The target is a DUF982 domain-containing protein from the Rhizobium/Agrobacterium group.

Target sequence: MTDEKPWKRPLTIAIGSVKYVVKSARDAAWLLADKWPVLTGDAFVRALKACAAVMEGKRGGGHARQALIAAARDANLQIEG

Starting antibody Fv, numbered sequentially along each chain: VH: QVQLVQSGAEVKKPGSSVKVSCKASGGIFGIRVASWVRQAPGQGLEWMGWIIPVLGKTNYAQKFQGRVIITADESSNTAYMELNSLKSEDTAVYYCAKLSVRYDPETGDLQYQGLAIWGQGTMVTVSS VL: DIVLTQTPLSLPVSLGDQASISCRSSQSLLDSDGNNYLHWYLQKPGQSPKLLIYKASNRDSGVPDRFSGSGSGTDFTLKISRVEAEDLGVYFCSQHDFMGPITFGAGTKLELK

Predicted starting complex, target first:
């Protein structure tokens, strides 16, 4: 099992009036699970799977970061980072 | 604000099964991760399992592995817990509960908040 | 499996007393992100459990500041600086982080002497 490290370049994702700072696959998983504006769609599902894979040590943290960017774009959310 | 409303109390015979429902309402945060926790009369809290419906991913407490089935219907925003081969020691109040995430308003950092939202509980009585 | 041991199991108090409840974990709850994934719940008679403290020391919305959580690693404490009647009930510590199993302590009943 690989320890998850904070991302070198955090993402900031605007959902409603709140800007969330996402620093890891764990942060991303929590954001997707609790705050995400959509509950379906390929990009959303792939992002959750990517986060789970990183947290299980199967993939590097960049995998989850890229999948989260795709999910945010698909949901028409503003992202920075 | 999300609310969790559970199905009504049930009386069951040993050897039968029970299926308890938990419907989420209020806003866009429906059931995404649902946990089930039970409490026998006068006893503590006992985690049974959780589900991530969009992934079809479940995690069951070892004690209930093989007897519990947790499912979800995303179209109705409802999670279900089925417990099979009931025994008298399964008499308990069964709760569903939802994970929540909070943000720090100064930094925007995500903070895991645990099981912040609980259903009202469903009494299941198993007796001959 | 992670085991949480609460002490005491029963804590008789008078209103206005300070109360202290301990939770000890069989394994460190300090994650690599620097957080302790230990939470406190209060269950009042006839009610569902309610989140009180998350991640060792953070009060949930609406929780009075007389409640404070502290500790790290394996040893955690919940303190109530001045017990009020509405604080009576059973306190549970719990460990969980999202993807893992969830464990509860056996509970501490805060009750009047």
């Amino acid at each position: 099992m690989t320890d998850e490290k904070p991302w070198k370049r955090p993402l900031t994702i605007a959902i409603g009036s709140v800007k969330y700072v996402v620093k890891s696959a764990r942060d991303a998983a929590w954001l997707l699970a609790d705050k995400w504006p959509v509950l379906t769609g390929d990009a959303f599902v792939r992002a959750l799977k990517a986060c789970a894979a990183v947290m299980e040590g199967k993939r590097g943290g960049g995998h989850a970061r890229q999948a989260l960017i795709a999910a945010a774009r698909d949901a028409n959310l503003q992202i920075e980072g | 604000q999300v609310q969790l409303v559970q199905s009504g109390a049930e009386v069951k015979k040993p050897g039968s099964s029970v299926k308890v429902s938990c419907k989420a309402s209020g806003g866009i945060f429906g059931i995404r991760v649902a946990s089930w926790v039970r409490q026998a009369p006068g006893q503590g809290l006992e985690w049974m399992g959780w589900i991530i419906p969009v992934l079809g991913k479940t995690n069951y407490a070892q004690k209930f592995q093989g007897r519990v089935i947790i499912t979800a219907d995303e179209s109705s925003n409802t999670a279900y817990m089925e417990l099979n081969s009931l025994k008298s020691e399964d008499t308990a109040v069964y709760y569903c509960a939802k994970l929540s995430v909070r943000y720090d308003p100064e930094t925007g950092d995500l903070q895991y908040q645990g099981l912040a939202i609980w259903g009202q509980g469903t009494m299941v009585t198993v007796s001959s | 499996d992670i085991v949480l041991t609460q002490t005491p199991l029963s804590l008789p108090v008078s209103l206005g007393d300070q109360a202290s409840i301990s939770c000890r974990s069989s394994q460190s709850l300090l994650d690599s992100d620097g957080n302790n994934y230990l939470h406190w719940y209060l269950q009042k008679p006839g009610q569902s459990p309610k989140l009180l403290i998350y991640k060792a020391s953070n009060r949930d919305s609406g929780v009075p500041d007389r409640f404070s959580g502290s500790g790290s690693g394996t040893d955690f404490t919940l303190k109530i600086s001045r017990v009020e009647a509405e604080d009576l009930g059973v306190y549970f510590c719990s460990q969980h982080d999202f993807m893992g199993p969830i464990t509860f302590g056996a509970g501490t009943k805060l009750e009047l002497k």

Every structure we discuss, and every gain, loss or tie, is computed rather than measured.

## Candidate 1

We begin with L:D33Q, and the binder bearing it is predicted to stick about as well as the start, our working design. H: and L: mark the binder's heavy and light chains; unprefixed residues are the target's. In CDR-L1, L:Asp33 only grazes Arg26, whereas glutamine rests against Pro6. H:Tyr112 also gains contacts with Arg26 and Asp27, without evident benefit.

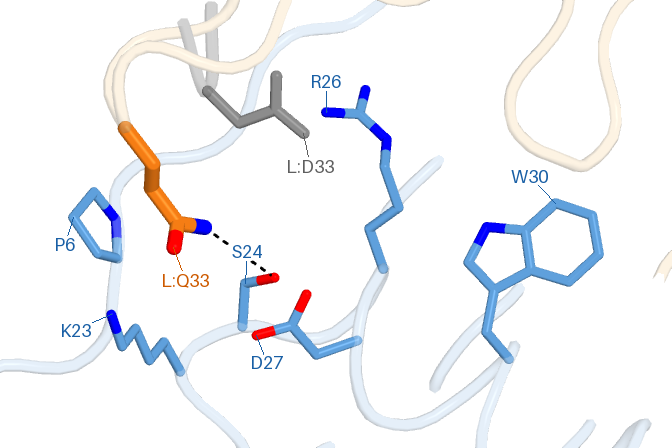
L:D33Q, with the old side chain gray, the new one orange, and target residues including Pro6, Arg26 and Asp27 blue. Throughout, dashed lines are the polar contacts of just the one model drawn; the description keeps to bonds found in a majority of the models.

## Candidate 2

With H:Y112N, predicted binding holds. Tyrosine and asparagine both lie against Trp30 from this CDR-H3 position, so the ring appears dispensable in this setting. A tie leaves our working design unchanged.

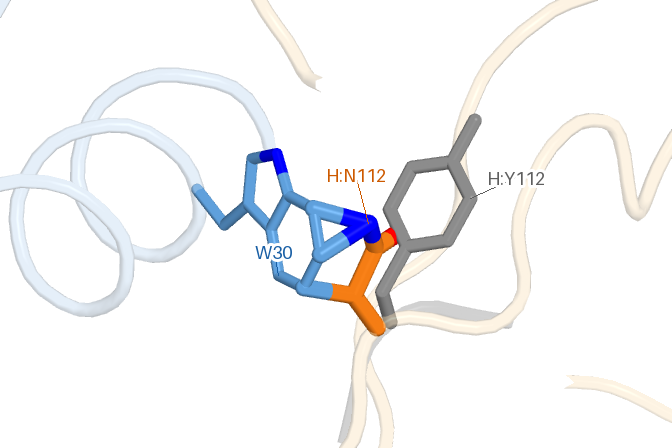
H:Y112N beside target Trp30.

## Candidate 3

Now take H:S100D with L:S32L: the modelled interaction is essentially unaffected. In CDR-H3, a hydrogen bond to Asp34 gives way to a negative charge beside that acid. In CDR-L1, leucine leans on Glu4, which serine hardly reaches. A penalty and a gain may cancel, but we cannot separate them.

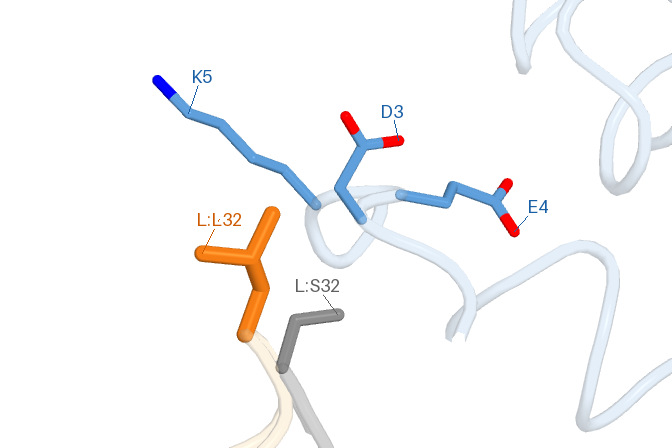
L:S32L near target Asp3, Glu4 and Lys5.

## Candidate 4

The L:Y37K variant is predicted to perform on par with the working design. This CDR-L1 position loses its contact with Trp30 and puts a positive charge near Arg26. That sounds costly, but new contacts, including a hydrogen bond from L:Asp33 to Ser24, may compensate.

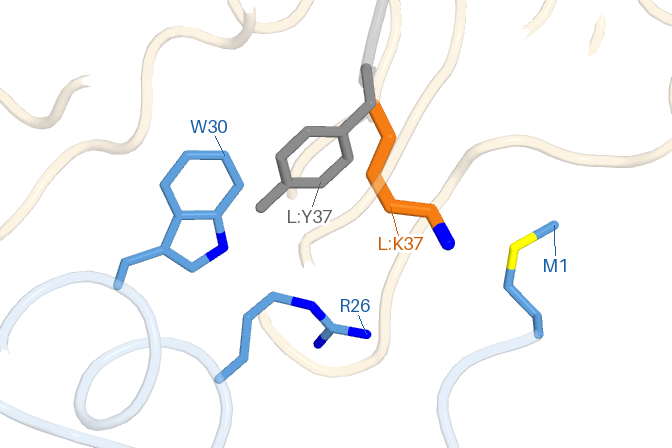
L:Y37K with target Met1, Arg26 and Trp30.

## Candidate 5

For L:D31Y with L:Y37L, the computed outcome is strongly positive for binding. In CDR-L1, L:Asp31 gives up a salt bridge to Arg26, and the tyrosine lies against both Arg26 and Asp3. Where L:Tyr37 touches Trp30, leucine meets Arg26 instead. H:Tyr112 also settles against Arg26 and hydrogen-bonds to Asp27.

Arginine offers a flat head and a hydrocarbon stem as well as a charge, so surrounding it may be worth more than that salt bridge. We cannot credit either mutation alone, and both enter the working design.

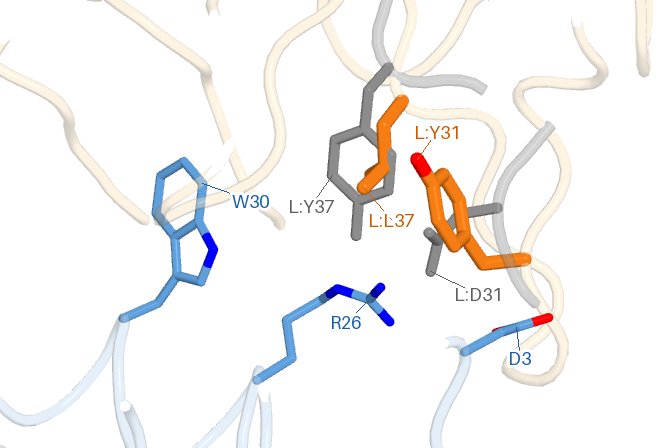
L:D31Y and L:Y37L with target Asp3, Arg26 and Trp30.

## Candidate 6

The model suggests that H:R32K with H:V101L leaves affinity far lower than before. From CDR-H1, H:Arg32 hydrogen-bonds to the backbone of Leu32 and Trp36 and nestles among Ala33, Trp36 and Leu39. Lysine keeps only the Ala33 contact. In CDR-H3, leucine reaches Leu31 but loses valine's backbone hydrogen bond to Lys35, and H:Ser100 loses its bond to Asp34. Charge alone seems a poor substitute for arginine's branched hydrogen-bonding head, though either mutation could be responsible.

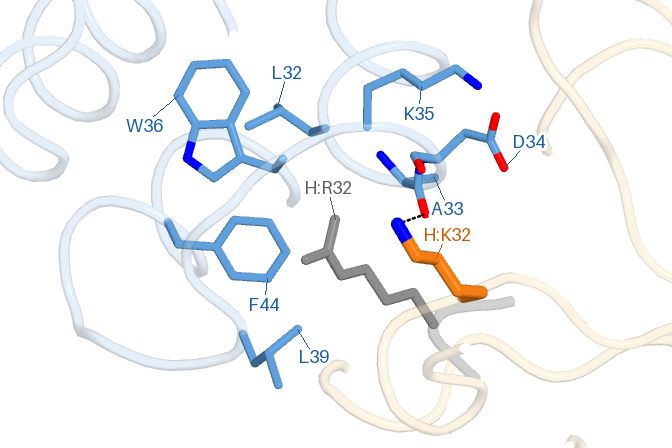
H:R32K near target Leu32, Ala33, Trp36 and Leu39.

## Candidate 7

The binder bearing H:R32G and H:L110D is predicted to stick far worse than the working design. It cannot be placed reliably on the target, so we reason from the old contacts alone. Glycine removes the side chain that holds the target's backbone, while aspartate puts an acid where CDR-H3's leucine meets Tyr20, Leu31 and the acidic Asp27. Either could hurt.

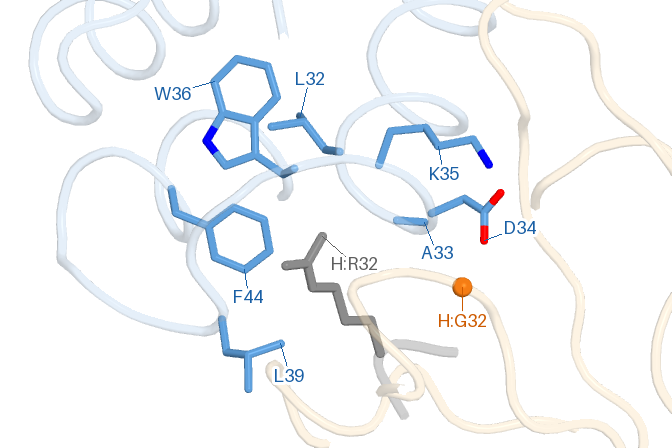
H:R32G, laid onto the earlier design's pose, near target Leu32, Trp36 and Leu39.

## Candidate 8

With H:F29K and L:Y31Q, predicted binding worsens. In CDR-H1, phenylalanine covers the nonpolar Pro37 and Leu39, while lysine merely brushes Leu39. L:Gln31 touches Arg26 and hydrogen-bonds to it, but lacks tyrosine's contact with Asp3. The bond from H:Ser100 to Asp34 also goes. Lost aromatic packing is a plausible cause, at either site or both.

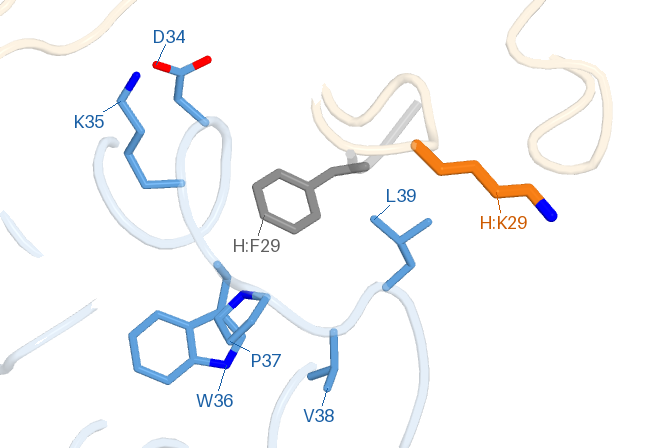
H:F29K near target Lys35, Pro37 and Leu39.

## Candidate 9

With H:G30N, the modelled interaction suffers badly. This CDR-H1 glycine scarcely meets Leu39, and asparagine makes fuller contact, so the local contacts do not explain the result. Perhaps the loop needs glycine's backbone freedom; L:Asp33 also ends up near the like-charged Asp27.

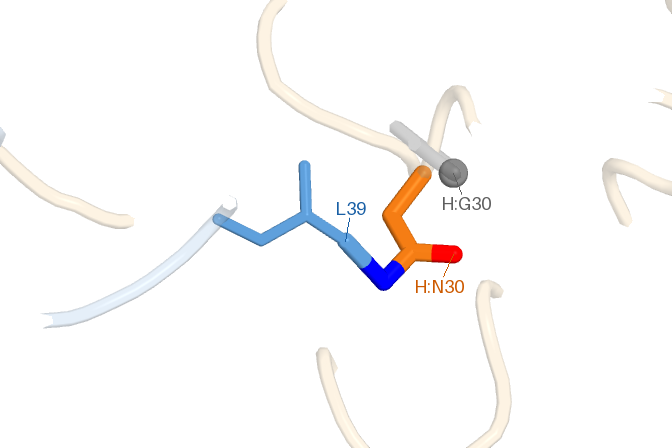
H:G30N beside target Leu39.

## Candidate 10

The H:Y112F variant is predicted to perform far worse than the working design. Removing the hydroxyl removes the hydrogen bond to Asp27, and the ring keeps Trp30 but leaves Arg26 and Asp27. Arg26 also loses its salt bridge with L:Asp33 and its contact with L:Leu37. Why does this position tolerate change in candidate 2? Probably because the starting tyrosine has no Asp27 bond to lose.

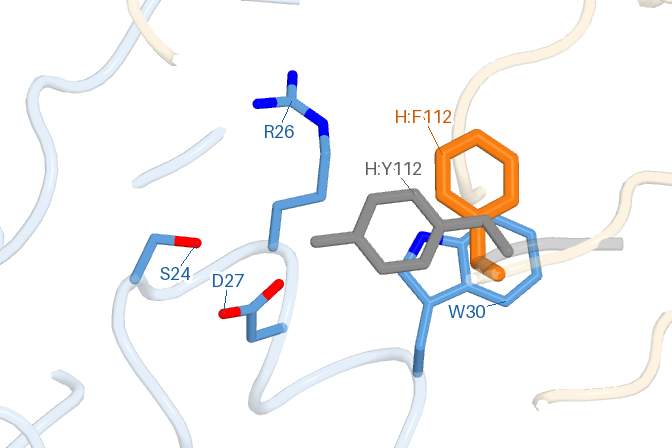
H:Y112F with target Arg26, Asp27 and Trp30.

## Candidate 11

For H:Y112V, the computed outcome is negative for binding. Valine likewise touches only Trp30 and offers Asp27 no polar partner, which supports our reading. The contacts do not clearly explain why it costs less than phenylalanine, although H:Val54 does pick up Val45 and Leu48.

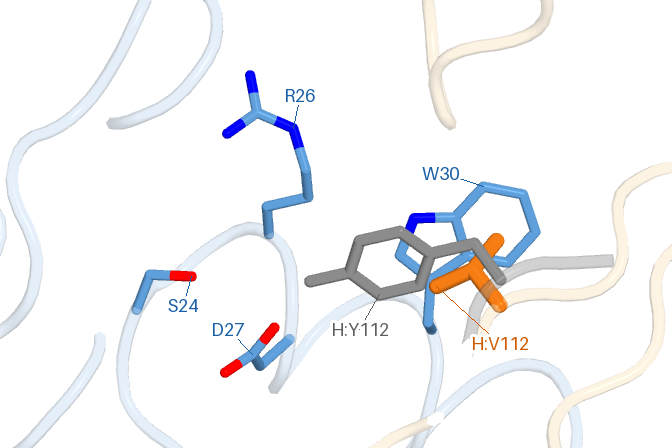
H:Y112V with target Arg26, Asp27 and Trp30.

## Candidate 12

The model suggests that L:F98L leaves affinity much lower than before. From CDR-L3, phenylalanine spans Ala29, Trp30 and Ala33 on one helix and Leu48 and Met55 on another. The smaller leucine reaches only the first group, and L:Leu37 slips off Arg26. Bridging the helices appears to matter here.

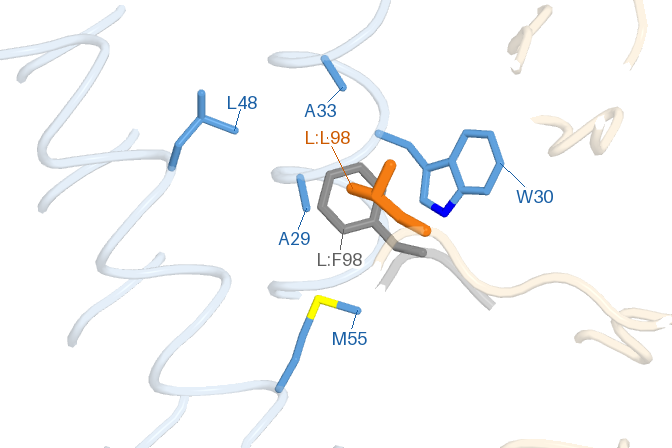
L:F98L among target Ala29, Trp30, Ala33, Leu48 and Met55.

## Candidate 13

The binder bearing H:Y103S is predicted to stick better than the working design. This CDR-H3 tyrosine lies over Val18 and Tyr20 on a target strand. Serine gives up Val18, keeps Tyr20 and hydrogen-bonds to the backbone of Lys19, while H:Leu110 gains contact with Val21. A small polar side chain may fit the strand's edge more closely. We carry this mutation forward.

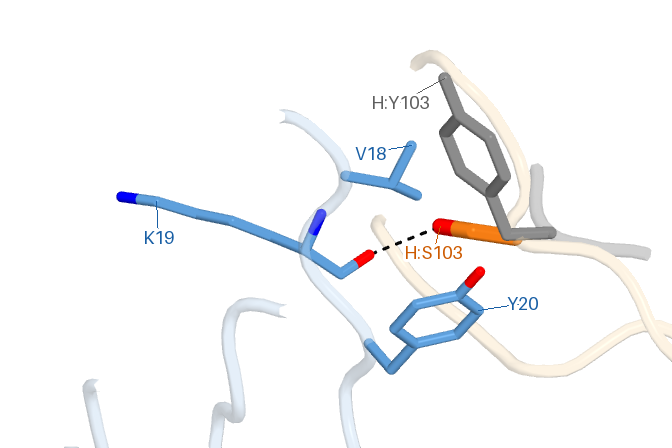
H:Y103S beside target Val18, Lys19 and Tyr20.

## Candidate 14

With H:L110I, predicted binding holds. Isoleucine keeps Tyr20, Asp27 and Leu31 but lets go of Val21 and Val22, suggesting that hydrophobic contact with the first group is enough. The working design retains leucine.

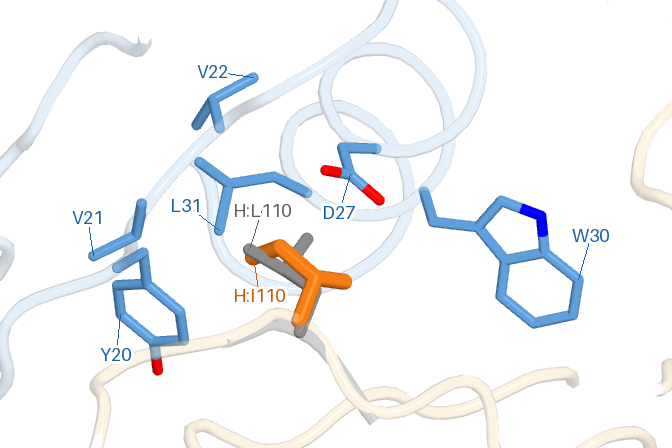
H:L110I among target Tyr20, Val21, Val22, Asp27 and Leu31.

## Candidate 15

With L:M99F, the modelled interaction is about the same. In CDR-L3, the ring keeps Met1, Ala52 and Met55, adds Ala29 and Cys51, and loses Glu56. Its neighbour L:Phe98 loses Met55, so the extra bulk may simply redistribute the packing. We keep methionine.

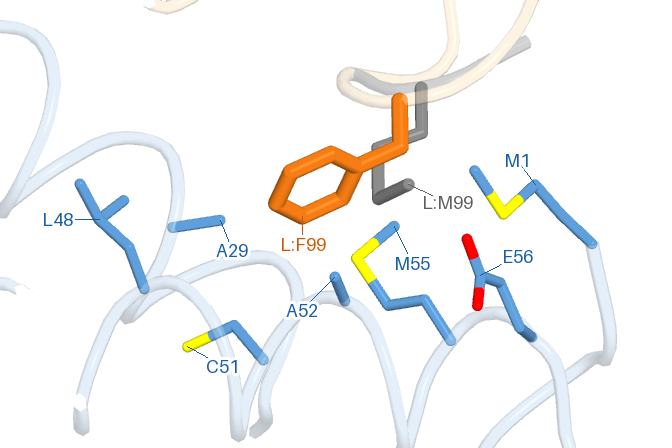
L:M99F among target Met1, Ala29, Cys51, Ala52 and Met55.

## Candidate 16

The H:Y112K variant is predicted to perform better than the working design. Lysine still lies along Arg26 and Trp30, but replaces tyrosine's hydrogen bonds to Asp27 with a salt bridge. That pairing apparently outweighs Arg26's lost contacts with L:Asp33 and L:Leu37. It also fits the phenylalanine and valine results, since neither can offer the acid a partner. Lysine joins the working design.

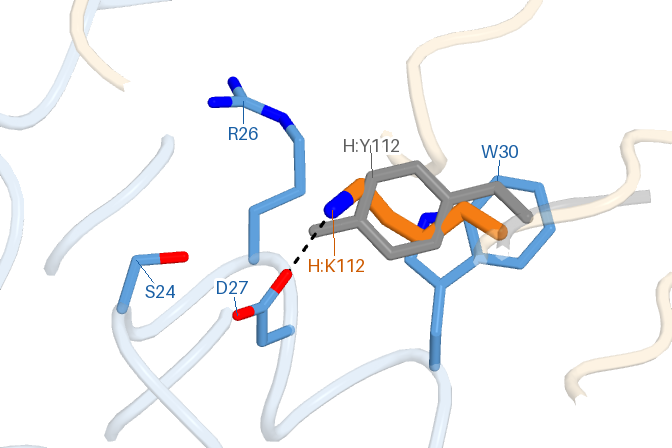
H:Y112K with target Arg26, Asp27 and Trp30.

## Candidate 17

We return to L:F98L, and the model suggests it leaves affinity about where it was. Leucine keeps Ala29 and Trp30 and loses Ala33 and Met55, while H:Phe29 gains Trp36. Compare candidate 12: here L:Phe98 is already off Leu48 and L:Leu37 is already off Arg26, so there may be less to lose. A mutation's effect can depend on its background. Phenylalanine stays.

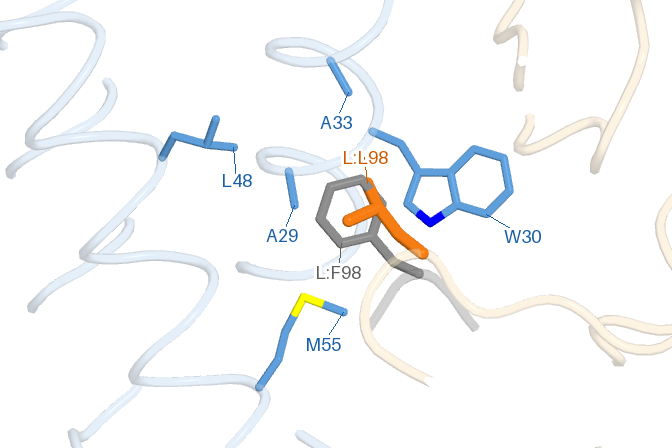
L:F98L among target Ala29, Trp30, Ala33, Leu48 and Met55.

## What this target wants

The best design overall is candidate 16, carrying L:D31Y, L:Y37L, H:Y103S and H:Y112K. It is predicted to bind far better than the start, with a confidently modelled interface.

Final sequence: VH: QVQLVQSGAEVKKPGSSVKVSCKASGGIFGIRVASWVRQAPGQGLEWMGWIIPVLGKTNYAQKFQGRVIITADESSNTAYMELNSLKSEDTAVYYCAKLSVRSDPETGDLQKQGLAIWGQGTMVTVSS VL: DIVLTQTPLSLPVSLGDQASISCRSSQSLLYSDGNNLLHWYLQKPGQSPKLLIYKASNRDSGVPDRFSGSGSGTDFTLKISRVEAEDLGVYFCSQHDFMGPITFGAGTKLELK

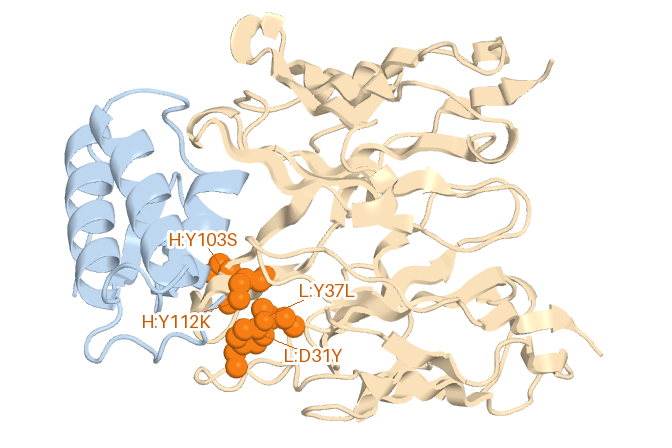
The final complex, with the target pale blue, the binder pale orange and the mutated side chains as orange spheres.

The predictions favor a CDR-H3 that follows the target's strand and reaches the adjacent helix. That means a small hydrogen-bonding residue at H:103 for the Lys19 backbone, a branched hydrophobe at H:110 against Tyr20 and Leu31, and a partner for Asp27 at H:112, with lysine the best of those tried. In the light chain, they favor tyrosine at L:31 together with leucine at L:37, although only the tyrosine still touches Arg26 in the end. Hydrophobic side chains at L:98 and L:99 cover the helices, with phenylalanine the safer choice at L:98.

They also favor keeping H:Gly30 and, on the evidence of paired mutations only, H:Phe29, H:Arg32 and H:Val101. Salt bridges from H:Lys57 to Glu56, H:Lys98 to Asp34, H:Asp109 to Lys23 and L:Asp97 to Arg26 appear in both the starting and final models, as does hydrophobic packing by H:Val54 and H:Leu55, but these positions remain untested.

The predictions discourage a purely nonpolar residue at H:112, and removing H:Arg32 while placing an acid at H:110. They give little reason to add bulk for its own sake: the better guide is to match each side chain to the charge, backbone or nonpolar surface it faces.